Binder design against a LuxR C-terminal-related transcriptional regulator

The target was a LuxR C-terminal-related transcriptional regulator from Actinomycetes, possibly just one domain of it.

Target sequence: MLDALLSNIRKPPSALLDNLSAQDLQLWTLLATGMETGDIAHRMLVSERTAKRMVAALLHKLGVSNRIAAAALAGRYRLLDDVAEPGRIS

Starting minibinder: SEEARRTMRFFRQSYEALMEILERSPVSSEADRRIRELGRRTRRELERGREEGLLEIASLLREMAIELYRATGGNELAEDFAYTMESYRRRLQ

Folding the sequences together gives this model.
């Protein structure tokens, strides 16, 4: 397993996370897991139009141009790592 | 499972995004060849679509992202993908 580059990749500053609401973080996590806008709308109990608007607003806050870029950025902020750790489940 | 299907879809989209970065970026012929070879292996596993293949796909996408990051002199999206695919690798082990 060749991981040498990842040991040199810097974490982005956490200030971005400080500007996100709990709803923003929920939405970002759903996008990062590959959830489609219709499924997001169902999960968050909003219309598809509202979900699209929420996604657009989130992309703007994250400074990325599309949902795939937002999902890729999630790994940098380690949003997905916490789901896998046993000690984090309560 | 539903989660595995969503993950496979995200990995396919990630593959396409990484290949788009390669197409838009001036890289050495050697880097281009290495990344395209990883891409062919990745596409084959994506086409098989088996849940058992998710760990290998995540590993291949991570390697593509790292090579692309190096070849482009630090493309930020490639860096993001490298981090994200490492996170998936750890979860899938």
């Amino acid at each position: 397993m060749l991981d040498a580059l990842l040991s040199n990749i810097r974490k982005p500053p956490s200030a971005l996370l400080d500007n996100l609401s709990a709803q923003d973080l929920q939405l970002w996590t759903l996008l990062a897991t590959g959830m489609e806008t219709g499924d997001i709308a169902h999960r968050m109990l909003v219309s598809e139009r509202t979900a699209k608007r929420m996604v657009a607003a989130l992309l703007h806050k994250l400074g990325v141009s599309n949902r795939i870029a937002a999902a890729a950025l999630a790994g940098r902020y380690r949003l997905l790592d916490d789901v896998a750790e046993p000690g984090r489940i309560s | 499972s539903e989660e595995a299907r969503r993950t496979m879809r995200f990995f396919r989209q990630s593959y396409e995004a990484l290949m788009e970065i390669l197409e838009r970026s001036p890289v050495s012929s050697e880097a281009d060849r290495r990344i395209r070879e990883l891409g062919r292996r990745t596409r084959r596993e994506l086409e098989r679509g088996r849940e058992e293949g998710l760990l290998e796909i995540a590993s291949l996408l991570r390697e593509m992202a790292i090579e692309l990051y190096r070849a482009t002199g630090g493309n930020e999206l490639a860096e993001d993908f490298a981090y994200t695919m490492e996170s998936y690798r750890r979860r899938l082990q």

All structures and outcomes here were computed, not measured, with the effect of each swap inferred from a predicted model of the complex.

Candidate 1. The change was Y83S, and the binder's predicted hold on the target became far looser. Y83, in the binder's fourth helix, had rested against target I9, G75 and R76. With serine, the binder could no longer be placed reliably. Serine keeps a hydroxyl but lacks the broad ring, so it probably could not span those residues. The starting design remained the incumbent.

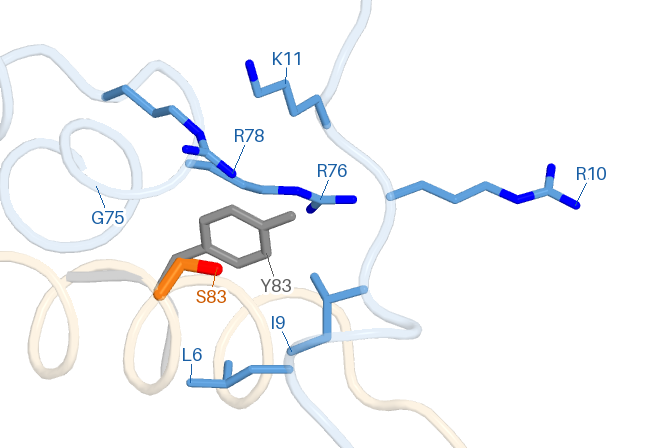
Y83S is overlaid on the earlier design's pose near target I9, G75 and R76, with the old side chain gray, the new one orange and target residues blue. These views use one predicted model apiece and draw its polar contacts as dashes; the description keeps to bonds found in a majority of the models.

Candidate 2. For R62H with E76T, predicted binding was about level with the incumbent's. Binder R62, in helix 3, had formed a salt bridge with target D3 and lain against L6; histidine met target L2 instead. Binder E76, in helix 4, had only grazed target R76, and threonine found no lasting partner. The salt bridge to D3 therefore looked dispensable. Neither swap was kept.

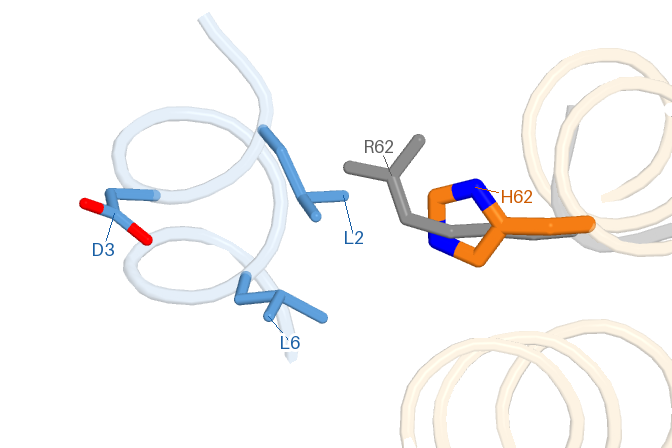
R62H is shown beside target L2, D3 and L6.

Candidate 3. After R91M, the modelled complex was about as strong as before. R91, near the end of helix 4, had brushed target L80 and V83, while methionine made no persistent contact. Elsewhere, binder F10 reached target I68, binder Y83 left target G75, and binder S87 lost its hydrogen bond to target D81. Position 91 seemed too peripheral for a hydrophobic side chain to help, and the incumbent stayed.

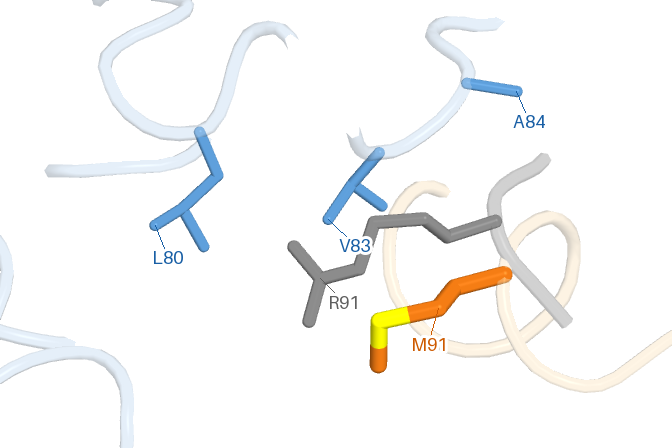
R91M is shown with target L80, V83 and A84.

Candidate 4. The swaps were F81Q and Y88L, and the predicted grip was much weaker. In helix 4, F81 had covered target I68 and A72, while Y88 had touched target L80 and hydrogen-bonded to the backbone of A32. The candidate had no dependable docking arrangement. Glutamine is a polar partner for a nonpolar patch, and leucine cannot make a side-chain hydrogen bond, so either could have been responsible. Both were dropped.

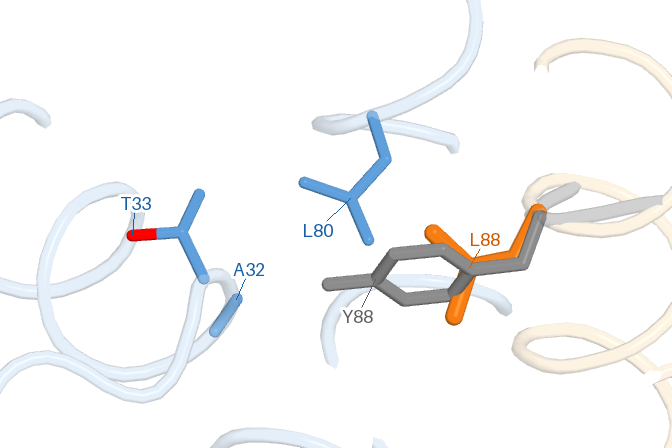
Y88L is superimposed on the earlier design's pose, with target A32, T33 and L80.

Candidate 5. With Q13A and D80Q, computed binding deteriorated sharply relative to the incumbent. Binder Q13, in helix 1, had leaned on target I68. Binder D80, in helix 4, had sat against target A72 and L73 and formed a salt bridge with R76. The new complex was too uncertain to read. Alanine shortens one side chain and glutamine neutralizes the other, both plausible costs that this pairing could not separate. The incumbent stood.

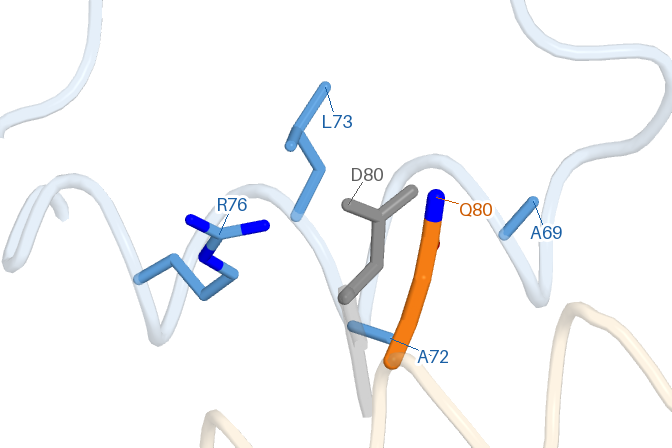
D80Q is shown among target A69, A72, L73 and R76.

Candidate 6. Owing to A82M, the complex was predicted to weaken. A82, in helix 4, had made only glancing contact with target L6, and the methionine version gave no trustworthy placement. The longer side chain may have crowded the target or the binder's own helices, though the contacts did not settle this. Alanine was retained.

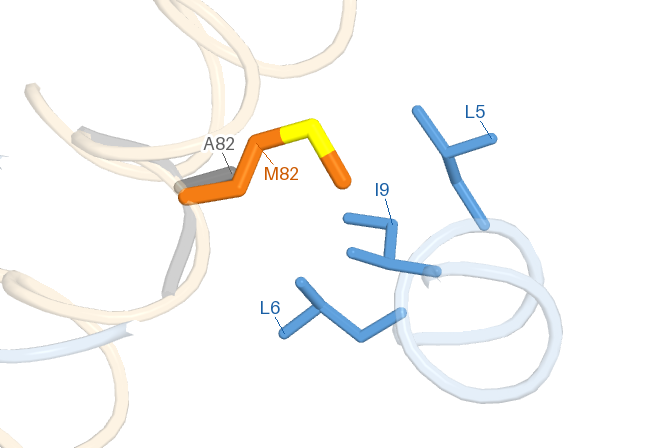
A82M is laid over the earlier design's pose near target L5, L6 and I9.

Candidate 7. The changes were F10L, F81Y and R91Q, and the modelled hold was far looser. Binder F10, in helix 1, had packed against target A71, F81 against target I68 and A72, and R91 had skimmed target L80 and V83. No clear binding mode emerged. Since position 91 had already tolerated a swap, suspicion fell on the smaller side chain at 10 or the added hydroxyl at 81, which would face a nonpolar surface. None was carried forward.

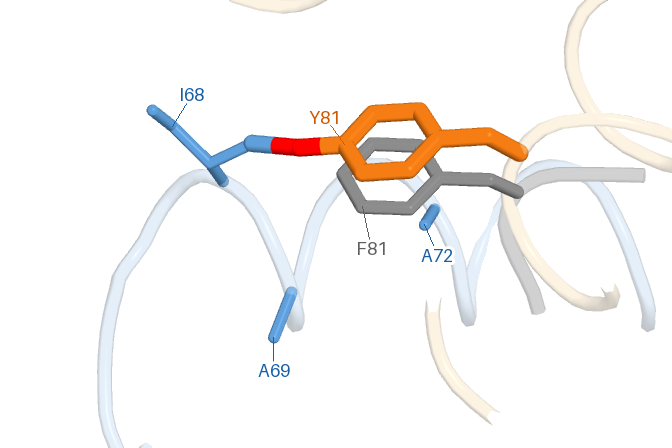
F81Y is shown against target I68, A69 and A72.

Candidate 8. For S87Y, predicted binding improved over the incumbent. S87, in helix 4, had touched target L80 and hydrogen-bonded to D81; tyrosine instead spread across target R78, L79 and D82. The binder shifted, so that its Y83 exchanged target G75 for L5 and L79, its T84 packed on target G75, and its R62 lost the salt bridge to target D3. The ring's larger surface probably outweighed the lost polar contacts. This candidate became the incumbent.

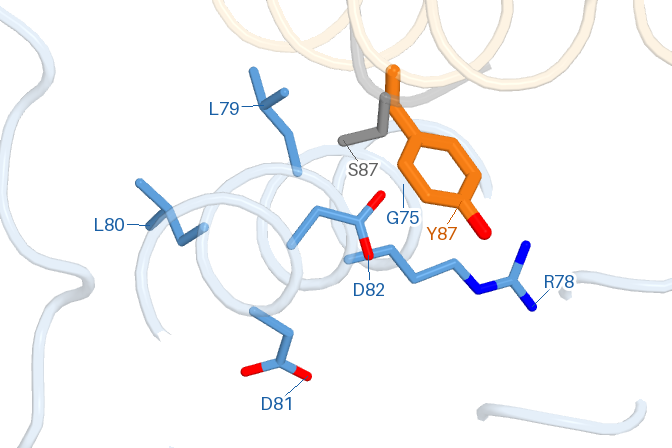
S87Y is shown with target G75 and the stretch from R78 to D82.

Candidate 9. With E20R and T84L, the modelled complex strengthened. Binder position 20, in helix 1, had no regular target contact before or after. T84, in helix 4, had packed on target A72 and G75 and hydrogen-bonded to the backbone of A72 and R76. Leucine gave up those bonds but covered target A71, A72 and G75, small residues that leave room for a hydrophobic partner. The binder moved again: its R6 settled against target G34 and M35, while its Y83 and E86 left target L79 and its Y87 left target R78. Leucine was the likelier contributor, although it was not tested alone. Both swaps entered the incumbent.

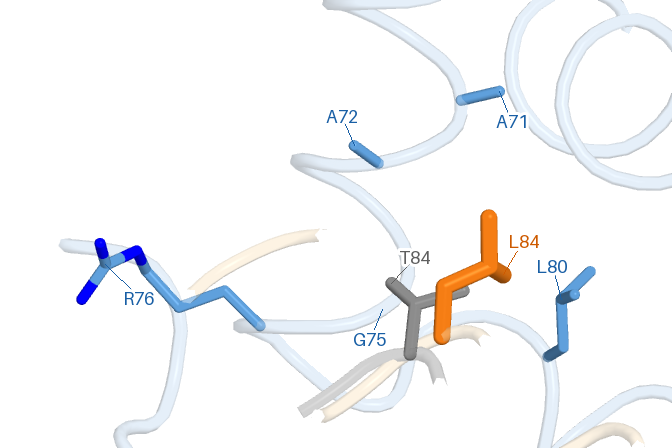
T84L is shown over target A71, A72, G75, R76 and L80.

Candidate 10. The swaps were E3I, F10K and D80S, and the predicted attachment was much looser. Binder E3, in helix 1, had no stable partner, but F10 by now lay against target G34, I68 and A71, and D80 still paired with target R76 while touching A72 and L73. The binder's position became uncertain. Putting a charge on a nonpolar patch or removing the salt bridge could each explain the result. All three were discarded.

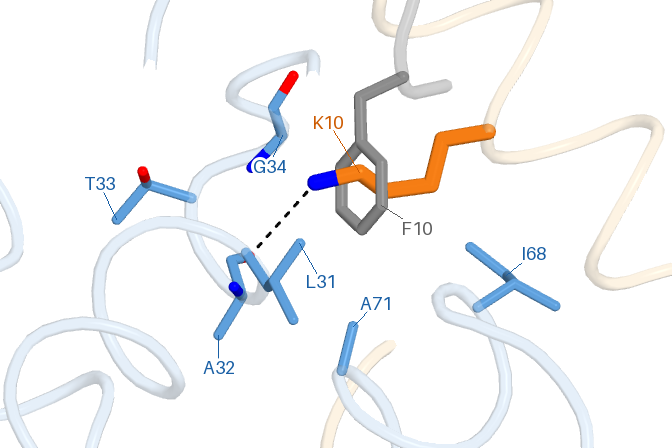
F10K is shown near target L31 to G34, I68 and A71.

Candidate 11. For E86D, R90S and R91E, computed binding fell far below the incumbent's. Of these helix 4 residues, E86 and R90 had no sustained target contact, and R91 only brushed target G87. The candidate yielded no credible docked structure, which those sparse contacts did not explain. The helix end did become markedly more negative, perhaps a poor match for the target's acidic D81 and D82. The incumbent was unchanged.

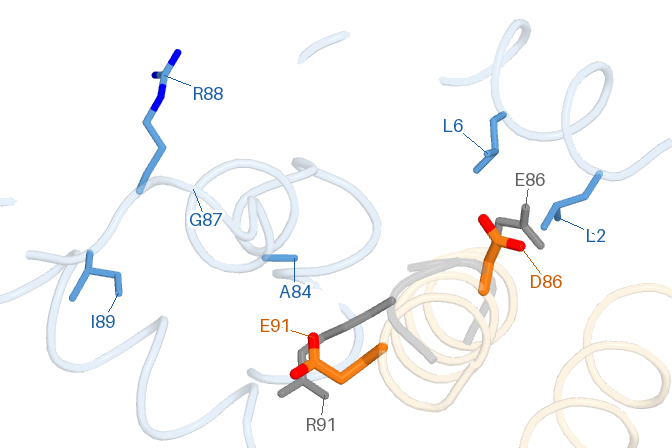
R91E and E86D are shown with target L2, L6, A84, G87, R88 and I89.

Candidate 12. Following E3F and Y88M, the complex was predicted to weaken greatly. Binder E3 had made no lasting target contact, whereas Y88 had hydrogen-bonded to the backbone of target A32. The model could not settle the binder in place. Methionine offers neither the ring nor the hydroxyl, making Y88M the more natural suspect. Neither swap was adopted.

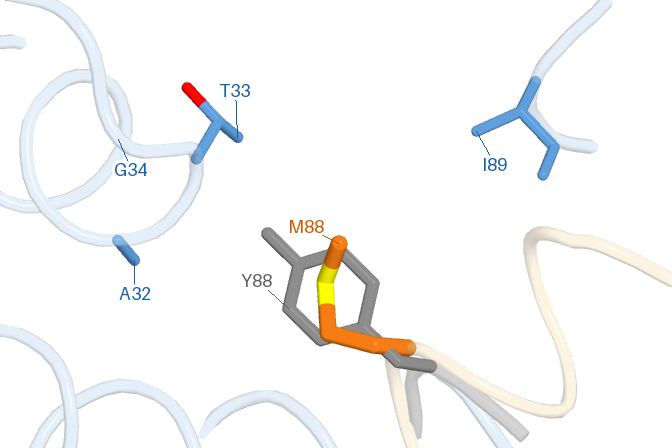
Y88M is shown beside target A32, T33, G34 and I89.

Candidate 13. The change was Y88D, and the expected hold was far looser. Binder Y88 again gave up its link to the backbone of target A32, and no reliable arrangement remained. This swap isolated the position. Together with the leucine and methionine candidates, it suggested that neither polarity nor hydrophobic bulk was enough, and that the site needed tyrosine's combination of reach and hydrogen bonding. Tyrosine stayed.

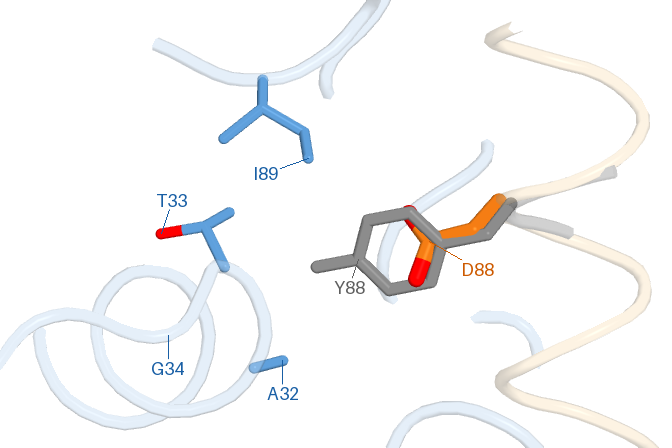
Y88D is overlaid on the earlier design's pose near target A32, T33, G34 and I89.

Candidate 14. With S14Q, predicted binding deteriorated severely. S14, in helix 1, had no consistent target contact, and glutamine just reached target I68. Binder F10 picked up target A32 and T33, and binder E2 moved away from the like-charged target D39. These apparently harmless changes did not account for the loss, though the longer side chain may have disturbed how helix 1 sat. The swap was rejected.

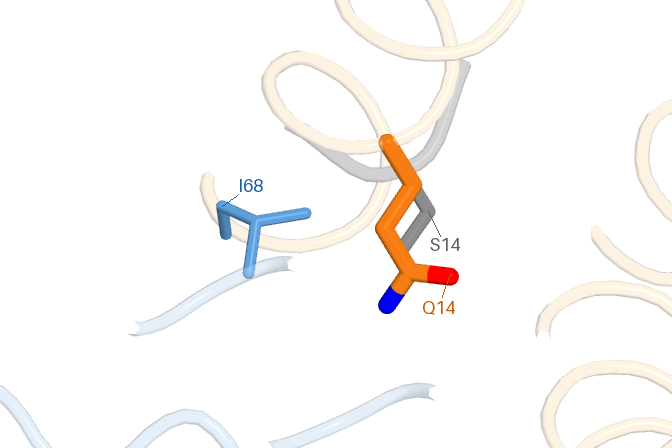
S14Q is shown next to target I68.

Candidate 15. After E3Y, the modelled complex held about as well as before. Neither glutamate nor tyrosine at binder position 3 engaged the target steadily, so the ring apparently had nothing to contribute. This tolerance also hinted that the companion swaps, more than position 3, had hurt candidates 10 and 12. The incumbent kept its place.

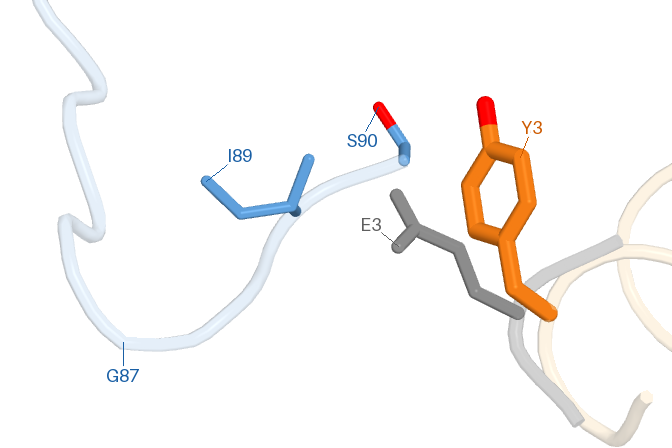
E3Y is shown with target G87, I89 and S90.

Candidate 16. The swaps were F10V, S29P and E86D, and the predicted hold was tighter. Binder F10 had pressed on target G34, I68 and A71; valine only lightly touched A32, T33, G34 and I68. Binder position 29, in helix 2, had no steady target contact either way, while the new D86 packed against target L6. Binder R9 gained a hydrogen bond to the backbone of target G34 and contact with E36, and binder R91 met target P86. A compact nonpolar residue at 10 may have let helix 1 seat better, but no swap could be credited alone. E86D had also appeared in candidate 11, so it was evidently not harmful in every setting. All three joined the incumbent.

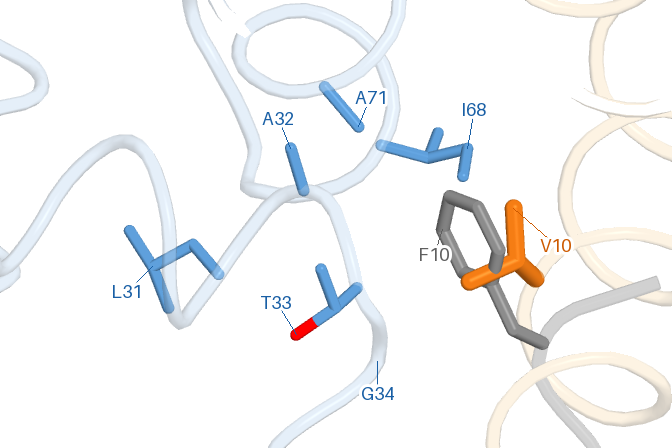
F10V is shown among target L31 to G34, I68 and A71.

Candidate 17. For S14H, Y83R and Y87L, computed binding dropped steeply against the incumbent. Binder S14 had grazed target I68, and Y87 had rested on target L80. Y83 had packed against target L6, G75 and R76, hydrogen-bonding to R76 and to the backbone of L5 and N8. The candidate could not be docked with confidence. Arginine would dismantle that network and put a positive charge beside target R76, though enlarging position 14 or removing the ring at 87 could also have mattered. None was kept.

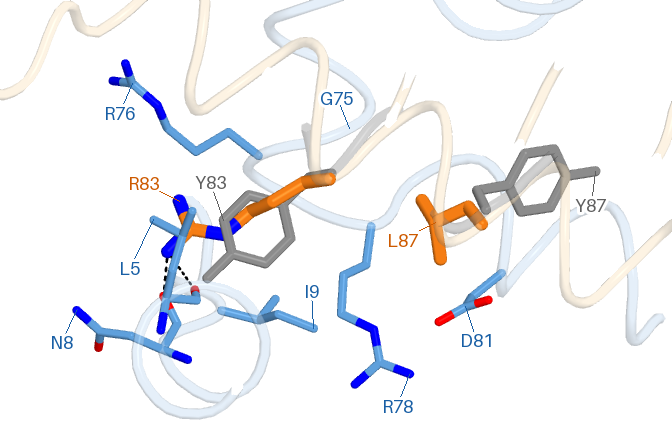
Y83R and Y87L are shown with target L5, N8, I9, G75, R76, R78 and D81.

The best design overall was candidate 16, carrying F10V, E20R, S29P, T84L, E86D and S87Y. Its interface was modelled with confidence, and its predicted binding was far better than that of the start.

Final sequence: SEEARRTMRVFRQSYEALMRILERSPVSPEADRRIRELGRRTRRELERGREEGLLEIASLLREMAIELYRATGGNELAEDFAYLMDYYRRRLQ

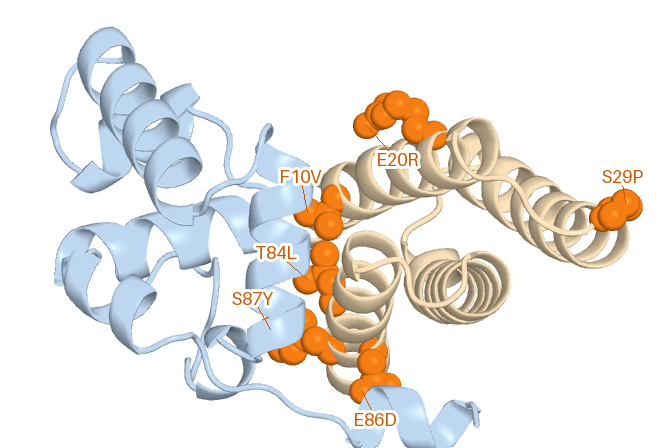
The whole final complex is shown with the target pale blue, the binder pale orange and the side chains that differ from the start as orange spheres.

The predictions favored a binder whose fourth helix carried the interface, lying along target I68 to R76. The clearest preferences, each backed by a single swap, were for tyrosine at binder positions 83, 87 and 88: Y83 tied the target's N-terminal segment to G75 and R76, Y87 covered target L80, and Y88 reached the backbone of target A32. Evidence from combined swaps favored nonpolar F81 and L84 over target I68, A71, A72 and G75, and an acidic D80 near target R76, where binder E79 made the final salt bridge. Helix 1 added support through R6 and R9 along target G34 to D39 and Q13 on target I68, with valine accommodated at position 10.

The predictions argued against replacing those tyrosines or enlarging binder S14 and A82. More tentatively, they disfavored polar groups at 81, lysine at 10, neutralizing D80 and trading away the arginines at 90 and 91 together. Swaps at peripheral binder positions such as 3, 62 and 76 offered no predicted gain.